User: The target is collagen type X, alpha 1.

Target sequence: MVLMGNLAQLVPQVLLDLLVPGVYYFSYSIHVNGAHALVALYKNDHPVMFTYDEYNKGFVDQMSGSAVLLLDEHDTVYVQIPDDEANGVFAAENVHCSFSGFLIAST

Starting nanobody, with both chains numbered sequentially: QVQLQESGGGLVQPGGSLRLSCAASGSVSSIALMGWYRQPPGKQREWVATILRSGKPFYADSVKGRFAISRDNAKNTVYLQMNDLKPEDTAVYYCNALTRREYSWGQGTQVTVSS

Folding the sequences together gives this model.
């Protein structure tokens, strides 16, 4: 099963719900402009991974993160900016952000 | 580069308290967040708590309500107040800091909880 989500411009959160218990792969890709960007992948209310990139004036950077997670039926997974002070997630007409995941193996 | 030095570990009885400190030096303005991990005997290193530059904290379920992470920006120091300690909290505690694409780690401080 393949799950895909889009991050809207300045997107704080994308929620993927309700799956077969199992081992899943998740990946996100974001662009950084205007401010430093700290982005976290959450399982339920726990950040399982943080990624951080510094804003460089005159450049748009790209940052990715991925994780393999063991999920139960009611677990939720989402991507969020945990701190408004590092909220440089950037999107525009031809500059996109993405969040995707798929089941590797059921348990 | 960022250098981290932990202190405050020791031997304590169940139900007791300890306060760990982590002093950061070097390129401290580049630190996005700091945190604590621990490695119990014979087990893999596990996450304990994280504090963001803004002061927003996050905790592992196993320590939530018992541990409190805080920071002193003037001293570039992060603290872990550990209350109601249990034998399963016995571990080497490591401080870390996230900079651009890299974690820096301290050398660790031993915490032993036993009667």
């Amino acid at each position: 099963m393949v799950l895909m989500g889009n991050l809207a411009q300045l997107v704080p959160q994308v929620l993927l719900d309700l799956l077969v218990p199992g081992v899943y792969y998740f990946s996100y890709s974001i662009h950084v402009n205007g401010a430093h960007a700290l982005v976290a992948l959450y399982k339920n209310d726990h950040p399982v991974m943080f990624t951080y990139d510094e804003y460089n004036k005159g450049f748009v950077d790209q940052m990715s993160g991925s994780a393999v997670l063991l999920l139960d039926e009611h677990d939720t997974v989402y991507v969020q900016i945990p701190d408004d002070e590092a909220n440089g997630v950037f999107a525009a007409e031809n500059v996109h952000c993405s969040f995707s995941g798929f089941l590797i193996a059921s348990t | 580069q960022v250098q981290l030095q932990e202190s405050g570990g020791g031997l304590v009885q169940p139900g007791g308290s300890l306060r760990l400190s982590c002093a950061a030096s070097g390129s401290v303005s580049s630190i996005a967040l700091m945190g604590w991990y621990r490695q119990p005997p014979g087990k893999q290193r596990e996450w304990v708590a994280t504090i963001l530059r803004s002061g927003k904290p996050f905790y592992a379920d196993s320590v939530k309500g018992r541990f409190a992470i805080s920071r002193d920006n003037a001293k570039n120091t992060v603290y872990l107040q550990m209350n109601d300690l249990k034998p399963e909290d016995t571990a080497v505690y490591y401080c870390n800091a996230l900079t651009r694409r890299e974690y820096s780690w301290g050398q660790g401080t031993q915490v032993t909880v036993s009667s």

Reply: All structures and binding effects here are computed, not measured.

User: What is the verdict on the binder's Phe58 to Tyr?

Reply: Detrimental, by prediction. Phe58, in CDR2, rests against the target's Tyr42, Pro47 and Phe50. Tyrosine adds just a hydroxyl, but this design has no reliable modelled placement, so the cause is unclear. The starting nanobody remains the running best.

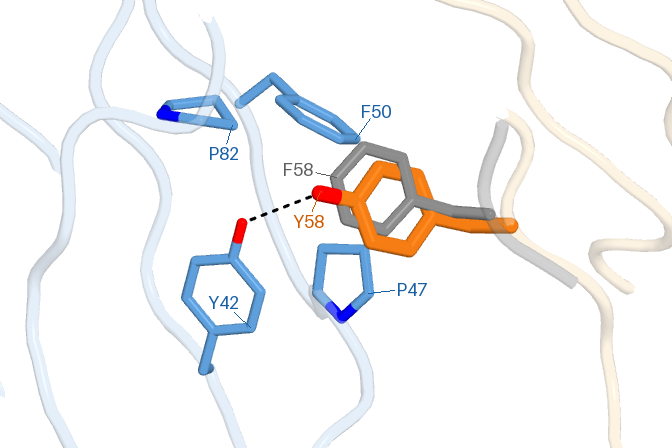
Phe58 to Tyr near the target's Tyr42, Pro47 and Phe50, with the old side chain gray, the new one orange and target residues blue. The close-ups each come from a single predicted structure, whose polar contacts are dashed; the description keeps to bonds found in a majority of the models.

User: Is binding up, down or flat after Leu98 to Gln?

Reply: Sharply down, as predicted. Leu98, in CDR3, lies against the target's Phe50 and Tyr52. The glutamine design cannot be placed with confidence. In this setting, a polar amide may be a poor substitute for leucine against those rings.

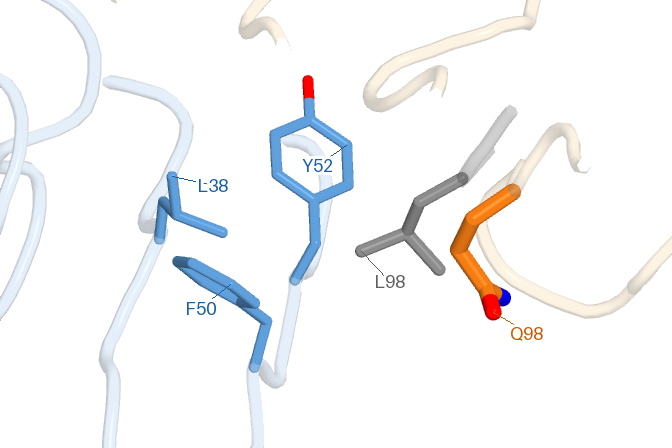
Leu98 to Gln, with the target's Leu38, Phe50 and Tyr52.

User: True or false: Leu52 to Phe makes the nanobody a weaker binder.

Reply: True, it is predicted to be much weaker. Leu52, in CDR2, nestles among the target's Leu38, Phe50, Pro82 and Asp83. No dependable pose emerges with phenylalanine, whose rigid ring may be too bulky here.

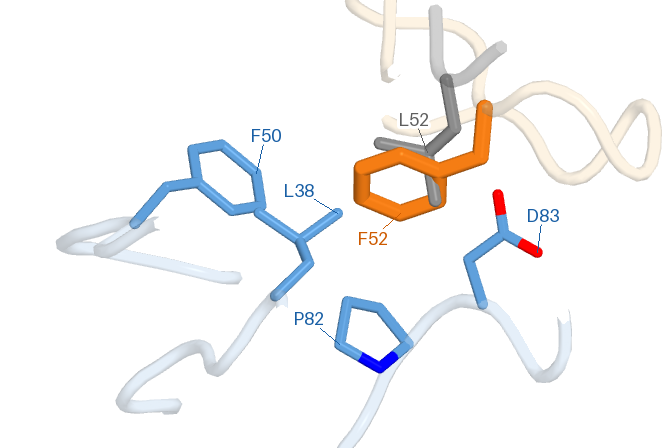
Leu52 to Phe, with the target's Leu38, Phe50, Pro82 and Asp83.

User: Is the binder improved by Leu33 to Gln?

Reply: It appears not; predicted binding worsens greatly. Leu33, in CDR1, meets the target's Leu38 and Phe50. The new design's position is uncertain, but those side chains offer an amide no ordinary hydrogen-bond partner.

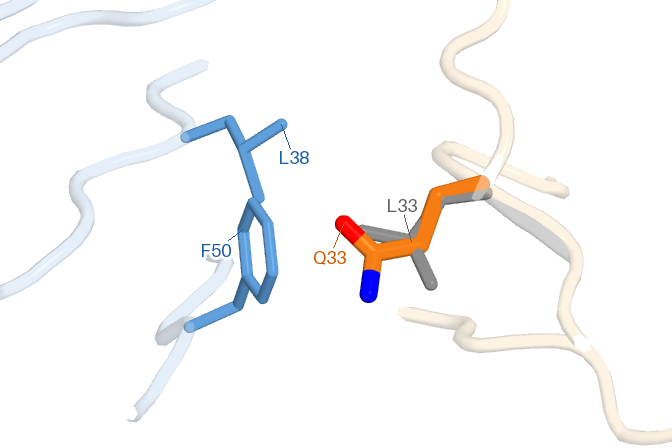
Leu33 to Gln, with the target's Leu38 and Phe50.

User: True or false: Leu98 to Ala strengthens binding.

Reply: False; modelled binding gets far weaker, with no trustworthy pose. Alanine is nonpolar, but probably too short to replace leucine against the target's Phe50 and Tyr52. The running best is still unedited.

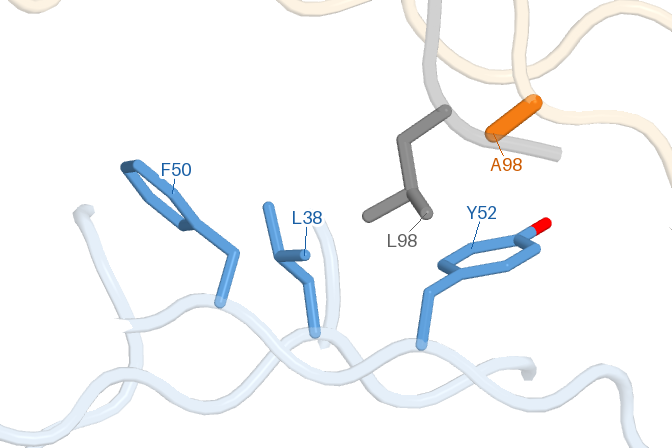
Leu98 to Ala, with the target's Leu38, Phe50 and Tyr52.

User: And the verdict on Leu33 to Val?

Reply: Beneficial in the prediction, making this the running best. Valine keeps leucine's contacts with the target's Leu38 and Phe50, suggesting that a compact hydrophobic group suffices. The binder's framework Trp47 now reaches the target's His46, although its Phe58 leaves the target's Phe50 and its Arg100 loses a salt bridge to the target's Asp61.

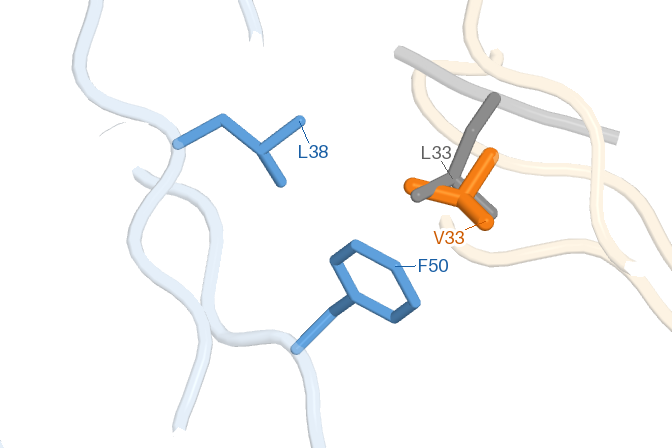
Leu33 to Val, with the target's Leu38 and Phe50.

User: Up, down or flat after Thr50 to Gln?

Reply: Predicted binding is up, and Gln50 joins Val33 in the running best. Both threonine and glutamine at this CDR2 position touch the target's Phe50, though the longer side chain may cover it better. The binder's Phe58 regains that ring too, while the binder's Asp61 loses its hydrogen bond to the target's His46.

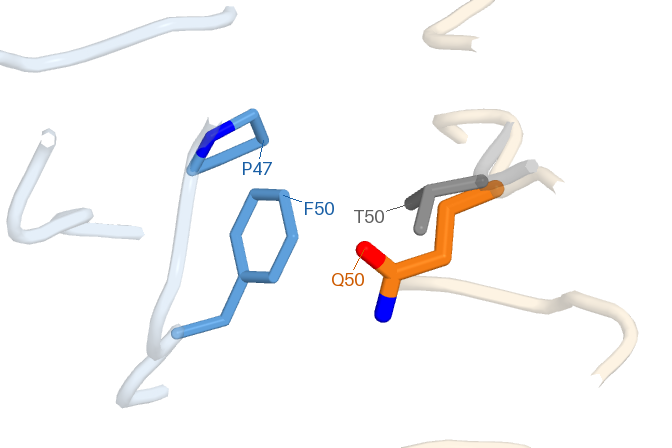
Thr50 to Gln, with the target's Pro47 and Phe50.

User: True or false: on this running best, Phe58 to Tyr weakens binding.

Reply: True, by a large predicted margin, so Phe58 stays. Tyrosine keeps the ring's contacts and adds a hydrogen bond to the target's Tyr42. However, the binder's Leu52 comes away from the target's Leu38 and Asp83. The new bond may come at the cost of the fit around Leu52.

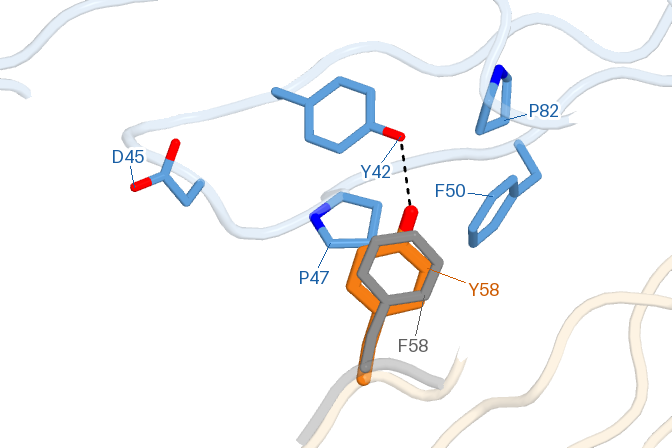
Phe58 to Tyr, with the target's Tyr42, Pro47, Phe50 and Pro82.

User: Is the binder improved by Arg53 to Asn, Ser54 to Lys and Lys56 to Leu together?

Reply: It appears not; computed binding worsens. In the running best, these CDR2 residues only graze the target. Asn53 makes no lasting contact and Leu56 skims the target's Pro82, but Lys54 forms a salt bridge with the target's Asp83 and a hydrogen bond to Pro82's backbone. The binder's Arg101 also engages the target's Tyr52, Asp53 and Gln62, while its Leu52 loses Asp83. These contacts do not explain the decline, and no single edit can be blamed.

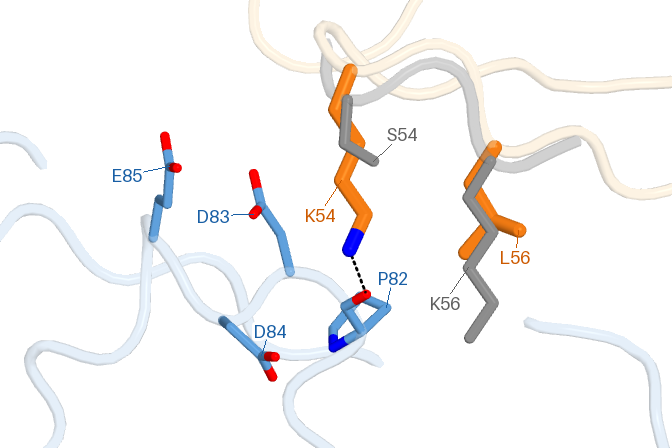
Ser54 to Lys and Lys56 to Leu, with the target's Pro82, Asp83 and Glu85.

User: True or false: Arg100 to Lys strengthens binding.

Reply: False; predicted binding is essentially unchanged, and arginine stays. Arg100, in CDR3, forms salt bridges with the target's Asp53 and Asp61 and leans on Glu54. Lysine keeps only the Asp53 bridge, so a positive charge beside this acidic patch may be enough.

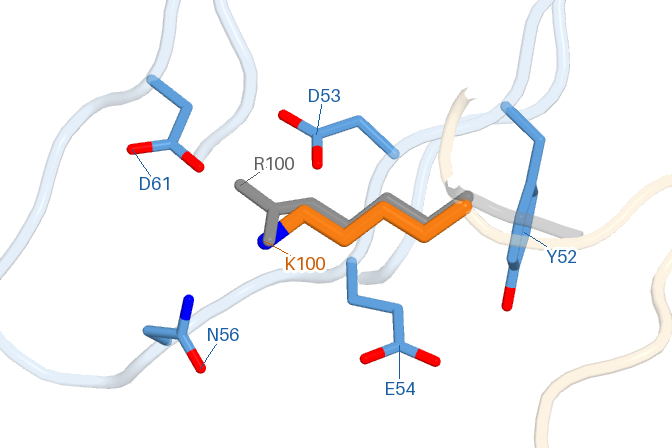
Arg100 to Lys, with the target's Asp53, Glu54 and Asp61.

User: What is the verdict on Leu52 to Ile, Ser54 to Asn and Phe58 to Tyr together?

Reply: Beneficial, as computed, and all three enter the running best. Ile52 retains the target's Leu38, Phe50 and Pro82 but gives up Asp83. Asn54 touches Asp83 and hydrogen-bonds to Pro82's backbone, where serine made only glancing contacts. Tyr58 bonds to the target's Tyr42. Elsewhere, the binder's Trp47 gains the target's Pro47, and its Arg101 gains a backbone hydrogen bond with the target's Tyr52 and a salt bridge with Asp53. Tyr58 alone was unfavorable, so its effect seems to depend on its neighbors.

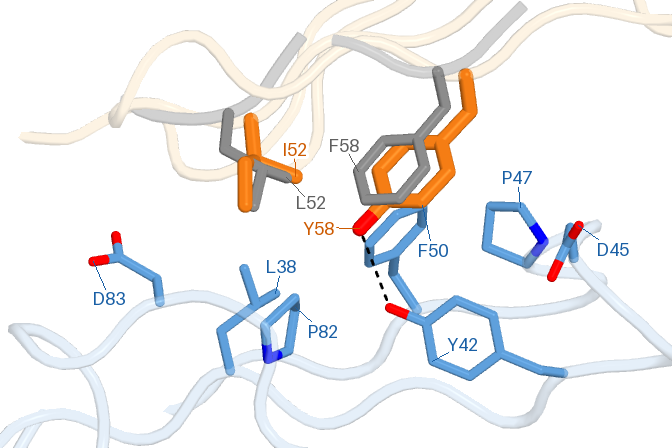
Phe58 to Tyr and Leu52 to Ile, with the target's Leu38, Tyr42, Phe50 and Pro82.

User: Up, down or flat after Thr99 to Tyr?

Reply: Flat in the prediction, so Thr99 stays. This CDR3 threonine only brushes the target's Tyr52, and the larger tyrosine finds no stable partner. The binder's Arg100 trades its salt bridges with the target's Asp53 and Asp61 for one with Glu54, and the binder's Ser30 loses a hydrogen bond to Tyr52, at no evident net cost.

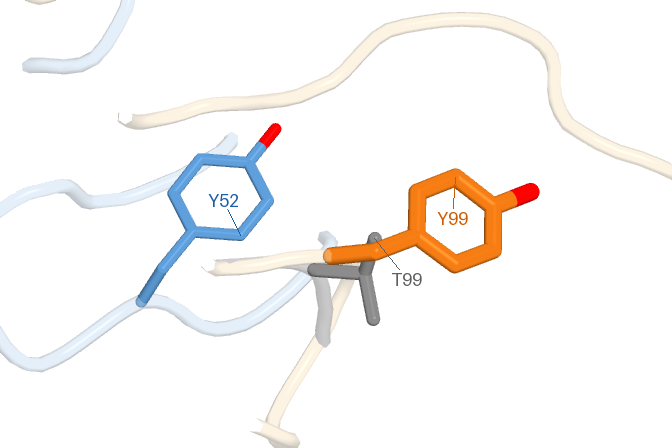
Thr99 to Tyr, with the target's Tyr52.

User: True or false: Leu98 to Gln makes the current running best a weaker binder.

Reply: False; its predicted binding barely shifts, and Leu98 is kept. Leucine here touches the target's Phe50, Thr51 and Tyr52. Glutamine holds only Phe50 but hydrogen-bonds to its backbone, perhaps offsetting this and other losses, such as the binder's Val33 leaving the target's Leu38. The same edit was very costly in the starting nanobody, so the improved interface may be more forgiving.

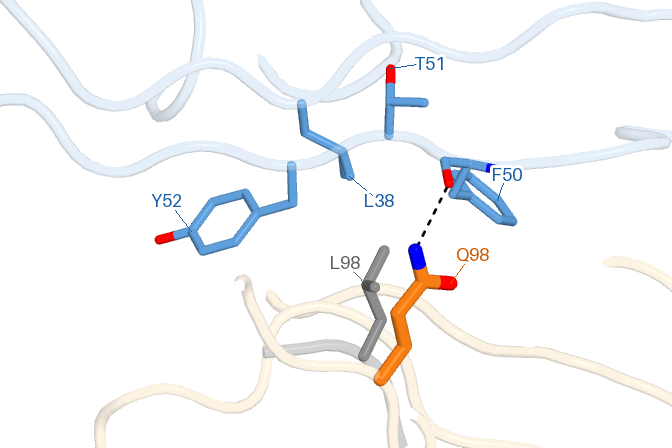
Leu98 to Gln, with the target's Phe50, Thr51 and Tyr52.

User: Is the binder improved by changing Ile52 back to Leu?

Reply: It appears not; modelled binding worsens steeply. Both isomers touch the target's Leu38, Phe50 and Pro82. With leucine, though, the binder's Trp47, Leu98 and Arg101 lose the target's Pro47, Thr51 and Asp53, respectively. This isolates Ile52 as important alongside Asn54 and Tyr58. Its branch close to the backbone may seat the whole binder better.

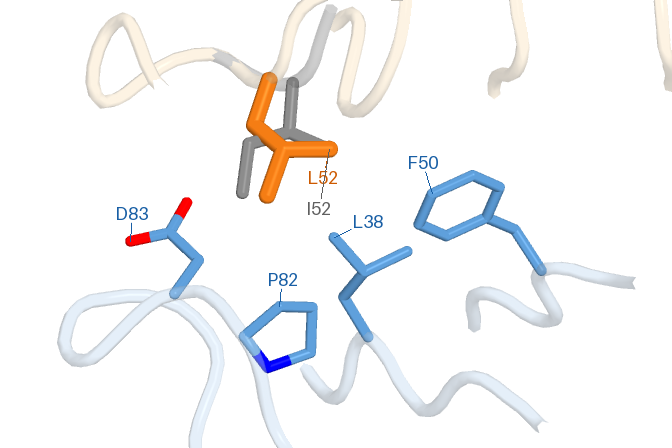
Ile52 to Leu, with the target's Leu38, Phe50 and Pro82.

User: True or false: combining Tyr58 to Phe, Thr99 to Ser and Arg100 to Ser strengthens binding.

Reply: False; computed binding is about the same, and none is carried forward. Phe58 loses the target's Tyr42 but keeps Pro47 and Phe50, while Ser99 skims the target's Tyr52 as threonine did. Ser100 replaces the salt bridges with hydrogen bonds to the target's Asp53 and the backbone of Glu54, which may compensate. The binder's Asn54 also loses its bond to the target's Pro82.

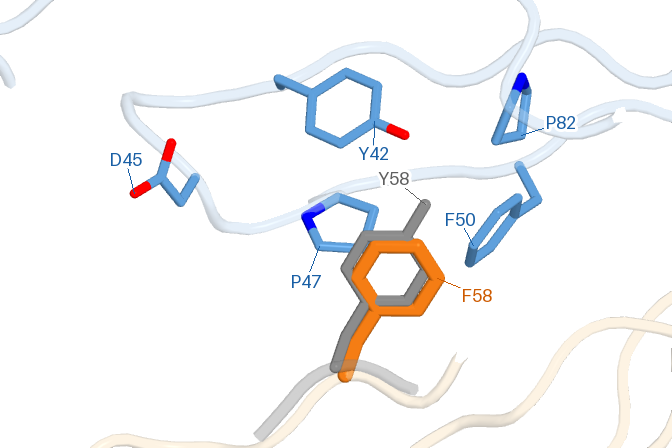
Tyr58 to Phe, with the target's Tyr42, Pro47 and Phe50.

User: Verdict on Arg100 to Met?

Reply: Predicted to be detrimental. Methionine lies against the target's His36, Tyr52 and Glu54 but cannot form salt bridges with Asp53 and Asp61. The binder's Arg101 also loses its bonds to Tyr52 and Asp53, and its Leu98 leaves the target's Thr51. Nonpolar contact seems a poor exchange for this polar network.

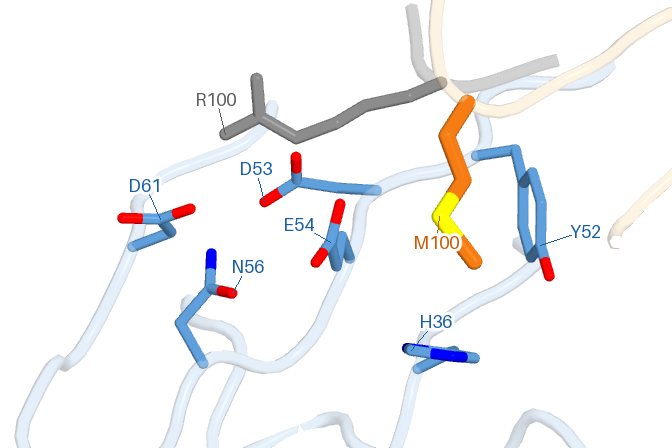
Arg100 to Met, with the target's His36, Tyr52, Asp53, Glu54 and Asp61.

User: Up, down or flat after Asn54 to Leu, Leu98 to Pro and Tyr103 to Phe together?

Reply: Far down, by prediction, and the binder cannot be positioned reliably. Leu54 lacks the amide to bond with the target's Pro82. Pro98 could distort CDR3 where leucine met the target's Phe50, Thr51 and Tyr52. Phe103 drops the hydroxyl of a CDR3 residue that only grazed Phe50. Their separate effects are unknown.

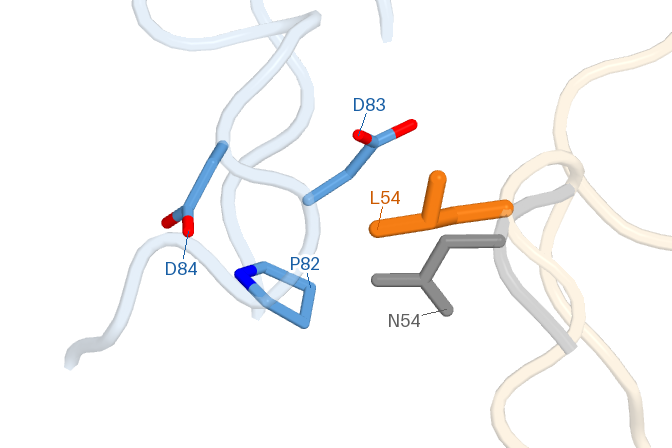
Asn54 to Leu, with the target's Pro82, Asp83 and Asp84.

User: True or false: Arg100 to Ser alone makes a weaker binder.

Reply: True, it is expected to be weaker. Serine touches the target's Tyr52 and hydrogen-bonds to Glu54, but misses Asp53. The binder's Arg101 and Leu98 lose the same contacts as with methionine. When serine was tolerated in combination, it reached Asp53, as lysine did, so holding that aspartate may matter more than charge itself.

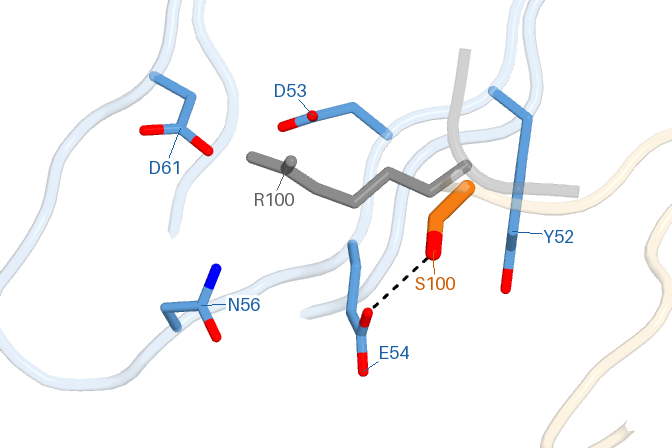
Arg100 to Ser, with the target's Tyr52, Asp53, Glu54 and Asp61.

User: Is the binder improved by Tyr103 to Pro?

Reply: It appears not; predicted binding falls heavily. Tyr103 hardly meets the target's Phe50, and proline has no steady partner, so the harm is probably indirect, perhaps through a reshaped CDR3. The binder's Ser30, Trp47 and Leu98 lose the target's Tyr52, Pro47 and Thr51, respectively. New contacts from its Ile52 to the target's Asp83 and its Arg100 to Glu54 do not make up for it.

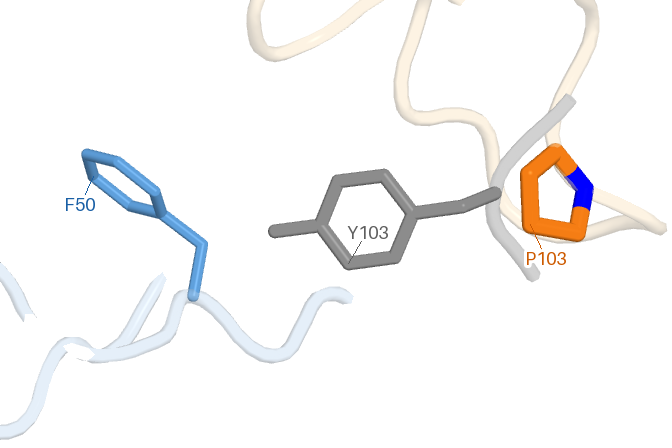
Tyr103 to Pro, with the target's Phe50.

User: Which design is best overall?

Reply: The one carrying Leu33 to Val, Thr50 to Gln, Leu52 to Ile, Ser54 to Asn and Phe58 to Tyr. It is predicted to bind far better than the start, with a confidently modelled interface.

Final sequence: QVQLQESGGGLVQPGGSLRLSCAASGSVSSIAVMGWYRQPPGKQREWVAQIIRNGKPYYADSVKGRFAISRDNAKNTVYLQMNDLKPEDTAVYYCNALTRREYSWGQGTQVTVSS

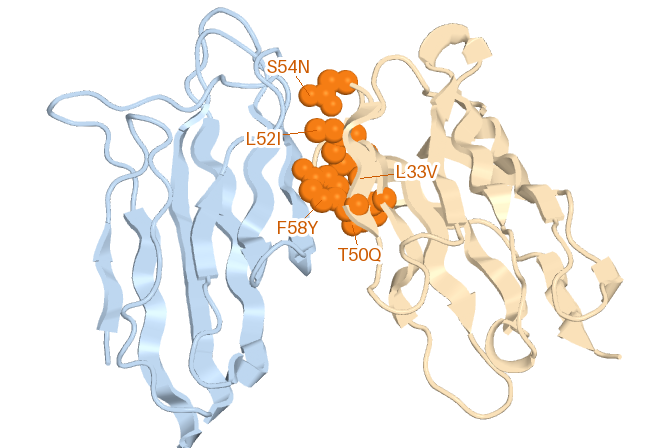
The final complex, with the target pale blue, the binder pale orange and side chains that differ from the start as orange spheres.

User: What does this target want from a binder?

Reply: The predictions favor close coverage of the target's strand residues Leu38, Phe50 and Tyr52. On the binder, that means compact, branched hydrophobic residues at Val33 and Ile52, glutamine at 50, and leucine at 98, where glutamine is tolerated only in the improved design.

Around that center, they favor an aromatic ring at binder position 58 against the target's Pro47 and Phe50, with tyrosine succeeding in the company of Ile52 and Asn54. Asn54 offers a hydrogen bond to the target's Pro82 backbone, though its own contribution is not isolated. The acidic patch around the target's Asp53 is best met by arginine or lysine at binder position 100, with Arg101 beside it.

They disfavor glutamine at binder position 33, phenylalanine or a return to leucine at 52, alanine at 98, methionine or serine alone at 100, and proline at 103. An added hydrogen bond or salt bridge is no guarantee of better predicted binding, especially when neighboring contacts are lost.